Q: The target is a DUF3168 domain-containing protein from Actinomycetes.

Target sequence: MTALTPAVATAVDALREHFAGKPVEVTPDGAGGAFVIVNDIEVGPSYTPSTTWLGFQVSAAYPSADVYPHYTGKLTRTDGQPHGPAIQQVDWQNRPAMQLSRRSNGWRAGIDNAALKAEKVITWLVTQ

Starting nanobody, numbered sequentially: QVQLVESGGGLVQTGDSLRLSCAASGRTSSLKTLGWFRQAPGKERELVAAINYSLQATYYADFAKGRFTISRDNAKNMLYLRMSSLKPEDTAVYYCAASSEDPIPIEAEEYDYWGQGTQVTVSS

Co-folded model of the target and the binder:
Amino acid sequence: MTALTPAVATAVDALREHFAGKPVEVTPDGAGGAFVIVNDIEVGPSYTPSTTWLGFQVSAAYPSADVYPHYTGKLTRTDGQPHGPAIQQVDWQNRPAMQLSRRSNGWRAGIDNAALKAEKVITWLVTQ
Amino acid sequence: QVQLVESGGGLVQTGDSLRLSCAASGRTSSLKTLGWFRQAPGKERELVAAINYSLQATYYADFAKGRFTISRDNAKNMLYLRMSSLKPEDTAVYYCAASSEDPIPIEAEEYDYWGQGTQVTVSS
Repeated sequence: MTALTPAVATAVDALREHFAGKPVEVTPDGAGGAFVIVNDIEVGPSYTPSTTWLGFQVSAAYPSADVYPHYTGKLTRTDGQPHGPAIQQVDWQNRPAMQLSRRSNGWRAGIDNAALKAEKVITWLVTQ
Repeated sequence: QVQLVESGGGLVQTGDSLRLSCAASGRTSSLKTLGWFRQAPGKERELVAAINYSLQATYYADFAKGRFTISRDNAKNMLYLRMSSLKPEDTAVYYCAASSEDPIPIEAEEYDYWGQGTQVTVSS
């Protein structure tokens, strides 16, 4: 098994700090990156369930590479509307999931990071 | 630079099982997602199932859930679709397809490489 690159290891530490108090699962991807799952993410009353997990891969090319896409548990909108085109139903890591296709506009290594990106994606999902 | 060759189609009866195979060859290292589409007479191609190795992500269309299983053998560059509990409405030409995109694409236009197709006919 290939160990995490130093940059990926640093990103994992920052993710644990940013999401302090929430369980964070980290699994090496075998190529220097990591699969990350942050549990107990609040997505609010616009969804059922209103709490989910957020998953993503931090690749070995991080921090030059964007963190993209993201995954959550399956959610149903409480307003009865279908999800928009950036959300697709998949299985991820053998879990039922939604694929959230939120590529960054102009990813900037050293400024943008995995924790800030995760928060942007959560904020986007909550305000859909 | 990528060739996809399907096999395993044929005529079967309602309730039967069938396994489709797809051999990928050429410059396959750039491929992110492999999938199966089908096209029934008079209809558009529709995604049946797809898999992205590096993300460990898999897609199934609603009609396929519980009946079809996509799998791959990375060492052999093989993609499979095991179909069970087949129905006449599953009658179609089935295509293997590949994309270089990270998120699993749903639309046919987002797949870069295609096989020639294999006919599956399910009789009553």

A: The structures and effects on binding discussed here are computed, so they are plausible estimates rather than measurements.

Q: The first variant changes A to T at position 57, in CDR2, where alanine rests against target Y71. What happens?

A: The modelled interaction gets much weaker, and no reliable binding arrangement emerges. Threonine's larger, branched side chain may fit poorly here.

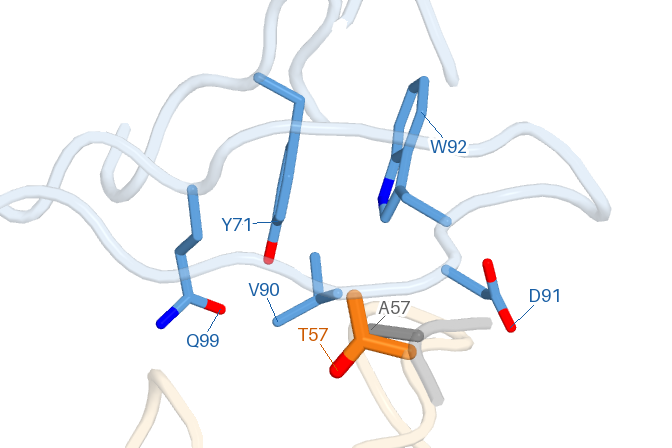
A to T at position 57, with the old side chain gray, the new one orange, and target Y71, V90, D91, W92 and Q99 blue. Here and below, any dashes link polar atoms that lie close in one sampled model; only those that persist from model to model count as bonds in the text.

Q: What about T to H at position 58? Its backbone hydrogen-bonds to that of D91, in a target strand.

A: This is predicted to be neutral, so the starting design stays. Histidine keeps the backbone bond and adds packing and another hydrogen bond to target D91. The backbone pairing may matter more than the side chain.

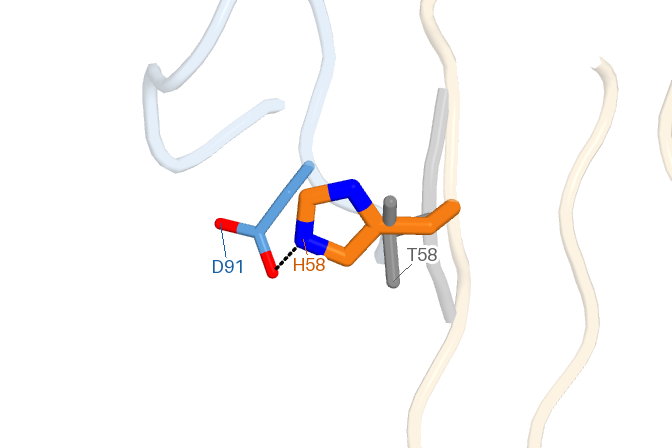
T to H at position 58, beside target D91.

Q: Next are Q to W at position 56 and T to K at position 58. The glutamine touches target F35 and Q93, hydrogen-bonding to Q93, while the threonine pairs with target D91.

A: Together they are computed to be unfavorable. The packing and backbone pairing survive, but an additional hydrogen bond to target Q93 disappears. Losing glutamine's amide could be the cost, though neither replacement is isolated.

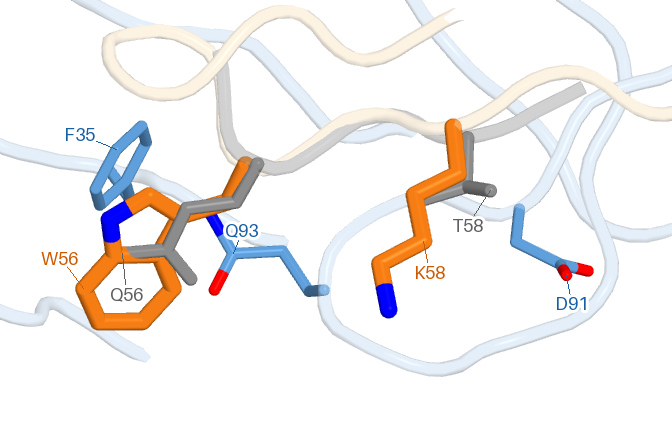
Q to W at position 56 and T to K at position 58, with target F35, D91 and Q93.

Q: In CDR3, what about P to A at position 103 with I to P at position 106? The original proline lies against target Y68, P69 and Q99, and the isoleucine against target Q88.

A: The pair is predicted to be beneficial and becomes the running best. Both positions keep their partners, and binder D102 now meets target Y68. Moving the rigid proline may help the loop settle, but the credit belongs to the pair.

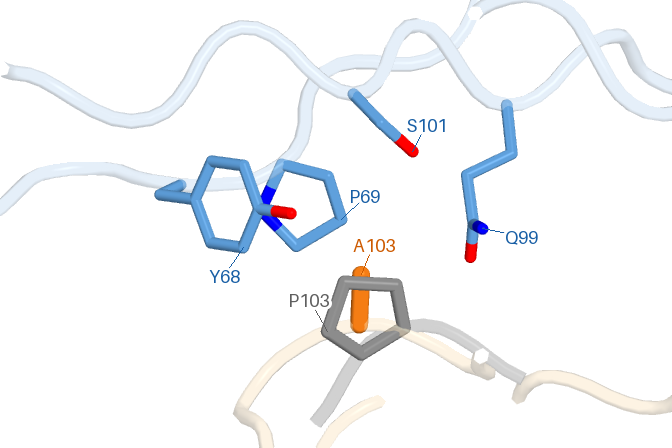
P to A at position 103, with target Y68, P69, Q99 and S101.

Q: And L to I at position 31, a CDR1 residue with no lasting target contact?

A: The modelled interaction is essentially unchanged, and leucine stays. Isoleucine makes no lasting contact either, which probably explains it.

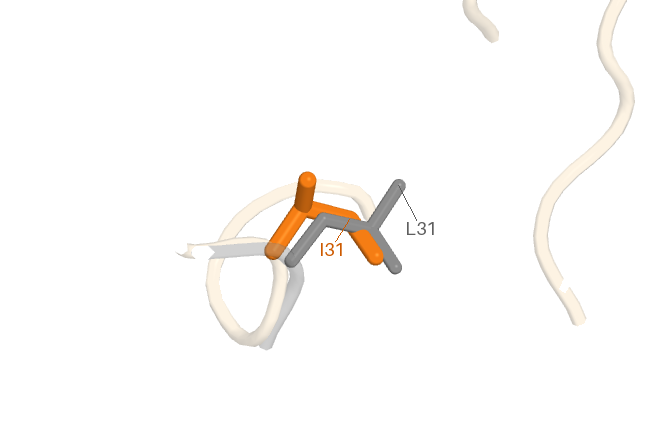
L to I at position 31, with no target residue near enough to show.

Q: How does A to V at position 57 fare? In the running best, alanine only grazes target Y71, D91 and W92.

A: It is expected to hurt. Valine packs against target Y71 and V90, and binder Y59 and I104 gain contacts. However, binder L55 leaves target Q57, binder D102 leaves target Y68, and binder E101 loses its salt bridge to target R103. The extra bulk seems to shift the interface.

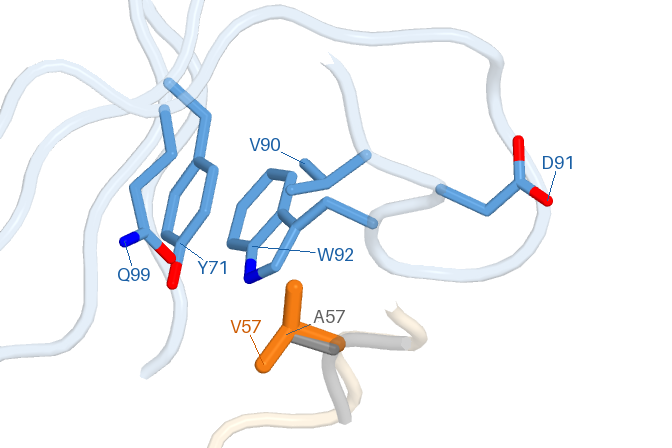
A to V at position 57, among target Y71, V90, D91 and W92.

Q: What about L to T at position 55, in CDR2? Leucine touches target Q57 and P69 and has a backbone hydrogen bond to target W92.

A: The replacement is predicted to be neutral and is not carried forward. Threonine keeps the backbone bond and trades the packing for a hydrogen bond to target Y71. Binder S54 gains a bond to target Q57, while binder Q56 loses its bonds to target Q93. The gains and losses may cancel.

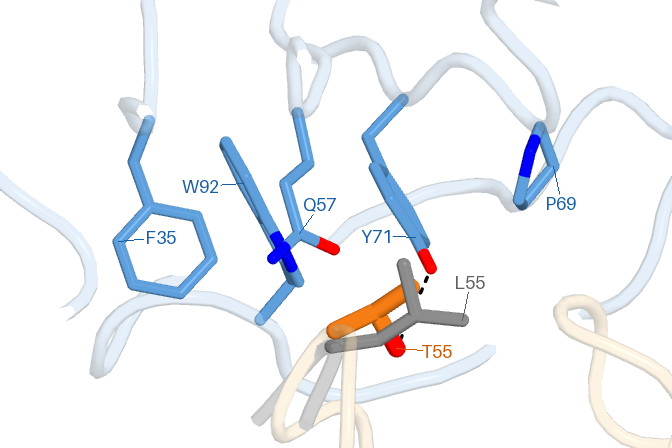
L to T at position 55, with target Q57, P69, Y71 and W92.

Q: Next is P to L at position 105, a CDR3 residue without a consistent target contact. What follows?

A: The modelled interaction gets much stronger, making this the running best. Leucine only brushes target Q88, Q99 and S101. Binder E101 gains packing and a hydrogen bond with target Y68, while binder Q56 loses a hydrogen bond to target Q93. Leucine's own contacts hardly explain the gain; removing proline's backbone constraint may let CDR3 sit better.

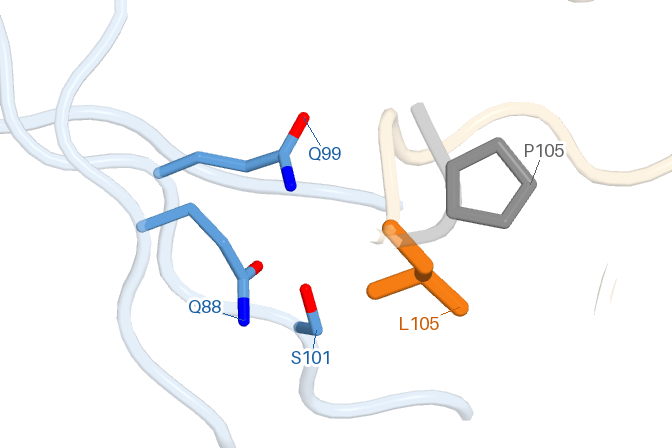
P to L at position 105, near target Q88, Q99 and S101.

Q: What about A to L at position 57 with A to P at position 103? The former alanine skims target Y71, D91 and W92, and the latter rests on target Y68 and P69.

A: This is computed to be strongly unfavorable, with no dependable placement on the target. Crowding at position 57 would fit the threonine and valine results, though the proline may contribute.

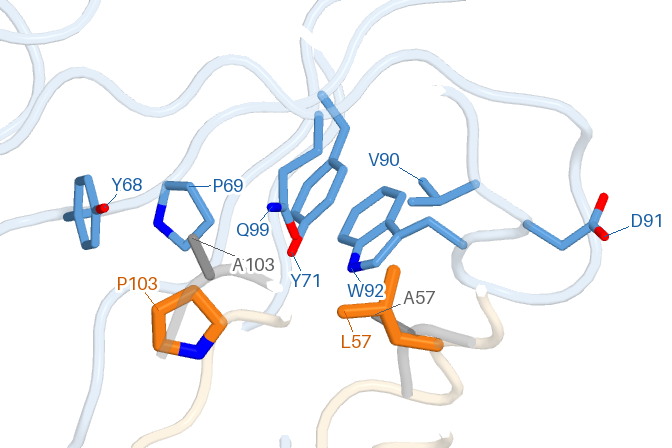
A to L at position 57 and A to P at position 103, with target Y68, P69, Y71, V90 and W92.

Q: And L to W at position 55, where leucine still touches target Q57 and P69?

A: It is predicted to be deleterious. Tryptophan keeps the backbone bond to target W92 and spreads across target F35, I37, W53, G55, F56, Y71 and W92. Binder N52 and A57 gain contacts too, but binder Q56 loses its hold on target F35 and Q93. The large ring may displace its neighbor.

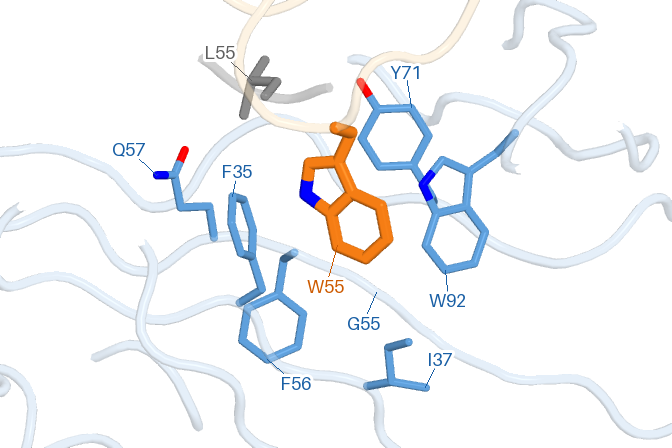
L to W at position 55, among target F35, I37, Q57, Y71 and W92.

Q: What does L to F at position 55 do, starting from those same leucine contacts?

A: The modelled interaction gets weaker. Phenylalanine keeps them and adds target Y68, while binder A57 settles against target Y71. These contacts don't explain the decline, though both aromatic results suggest a size limit.

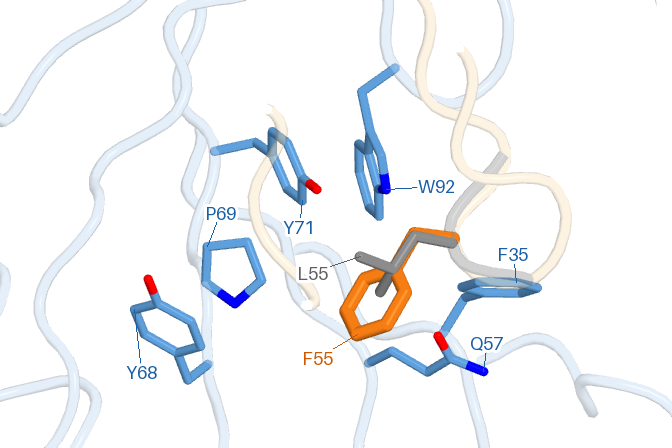
L to F at position 55, with target Q57, Y68, P69 and W92.

Q: How about E to R at position 101, in CDR3? Glutamate forms a salt bridge with target R103, and packs and hydrogen-bonds with target Y68.

A: Reversing the charge is expected to hurt. Those contacts vanish, and binder D102 leaves target Y68, although binder I104 reaches target V90. Arginine puts a positive charge near target R103, so repulsion is a likely cause.

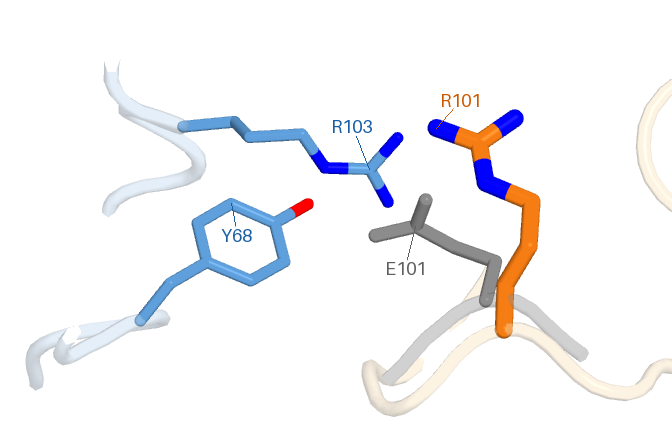
E to R at position 101, beside target Y68 and R103.

Q: What about Y to D at position 59, in CDR2? Tyrosine makes only light contact with target Q89 and V90.

A: This variant is predicted to be strongly deleterious. Aspartate lightly touches target Q88, Q89 and V90, while binder E101 and D102 lose target Y68. The local contacts explain little; the tyrosine ring may help support CDR3.

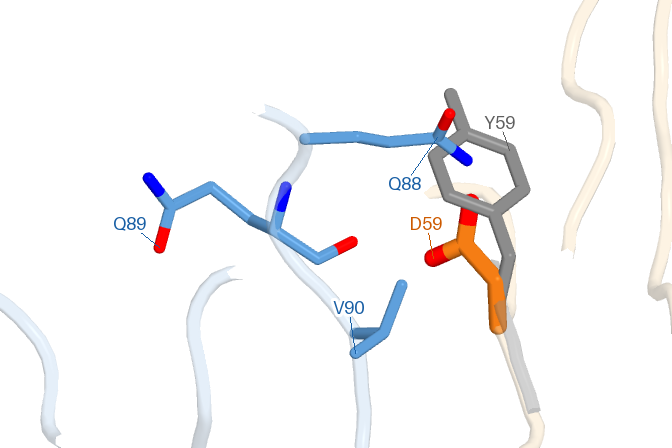
Y to D at position 59, near target Q88, Q89 and V90.

Q: And I to F at position 104, which has a backbone hydrogen bond to target Q99?

A: The modelled interaction gets far weaker, and the nanobody's placement becomes uncertain. The rigid ring may not fit where the backbone needs to approach the target.

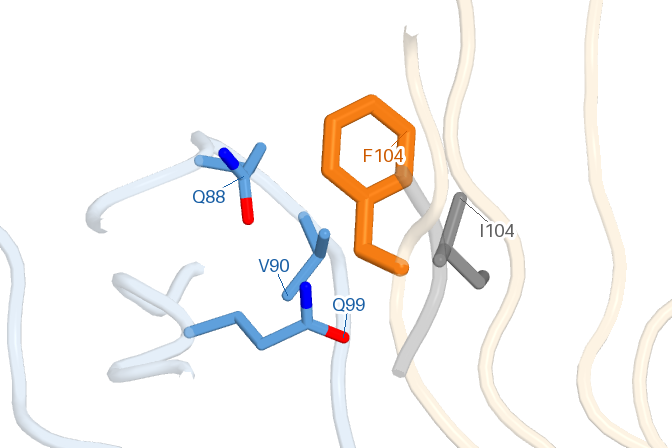
I to F at position 104, overlaid on the earlier design's pose, with target Q88, V90 and Q99.

Q: What about Q to E at position 56 with T to S at position 58? Glutamine touches target F35 and Q93, and the two backbones pair with target Q93 and D91, respectively.

A: The combination is computed to be unfavorable. Both backbone pairings persist, and glutamate swaps packing against target Q93 for a hydrogen bond. Binder I104 gains target V90, but binder E101 and D102 stop packing against target Y68. That loss may be the cost, and either replacement could be responsible.

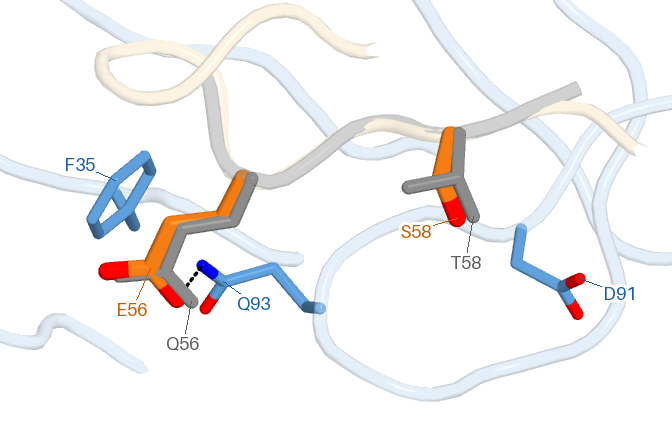
Q to E at position 56 and T to S at position 58, with target F35, D91 and Q93.

Q: How does A to Y at position 103 fare, where alanine sits against target Y68 and P69?

A: It is expected to hurt greatly. Tyrosine keeps those partners and adds target Q99, and binder I104 meets target V90. But binder E101 and D102 lose target Y68, suggesting that the ring pushes this part of the loop away.

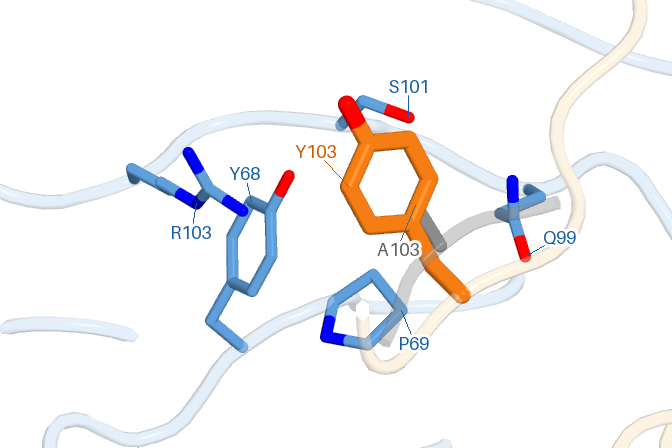
A to Y at position 103, with target Y68, P69, Q99, S101 and R103.

Q: Which design comes out best overall?

A: The one carrying P to A at position 103, P to L at position 105 and I to P at position 106. Its predicted interaction is much stronger than the starting design's, and its interface is modelled with confidence.

Final sequence: QVQLVESGGGLVQTGDSLRLSCAASGRTSSLKTLGWFRQAPGKERELVAAINYSLQATYYADFAKGRFTISRDNAKNMLYLRMSSLKPEDTAVYYCAASSEDAILPEAEEYDYWGQGTQVTVSS

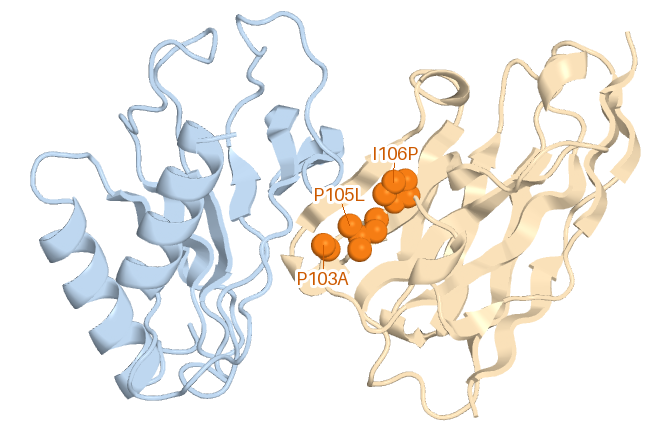
The final complex, with the target pale blue, the binder pale orange and the changed side chains as orange spheres.

Q: What does this target want from a binder?

A: The predictions favor a CDR2 with backbone hydrogen bonds from positions 55, 56 and 58 to target W92, Q93 and D91. They prefer a small alanine at 57 and tyrosine at 59, and neither combination replacing glutamine at 56 helps. Leucine or threonine suits 55, and threonine or histidine suits 58.

In CDR3, they favor an acidic E101 facing target R103, with binder E101, D102 and a small A103 gathered around target Y68. Isoleucine suits 104, with its backbone bond to target Q99, followed by leucine at 105 and a proline at 106 against target Q88, though that proline's benefit is seen only alongside binder A103.

The predictions argue against enlarging position 57, aromatic rings at 55, 103 or 104, a positive charge at 101, and aspartate at 59. Extra contacts from a bulky side chain often come at the expense of contacts elsewhere.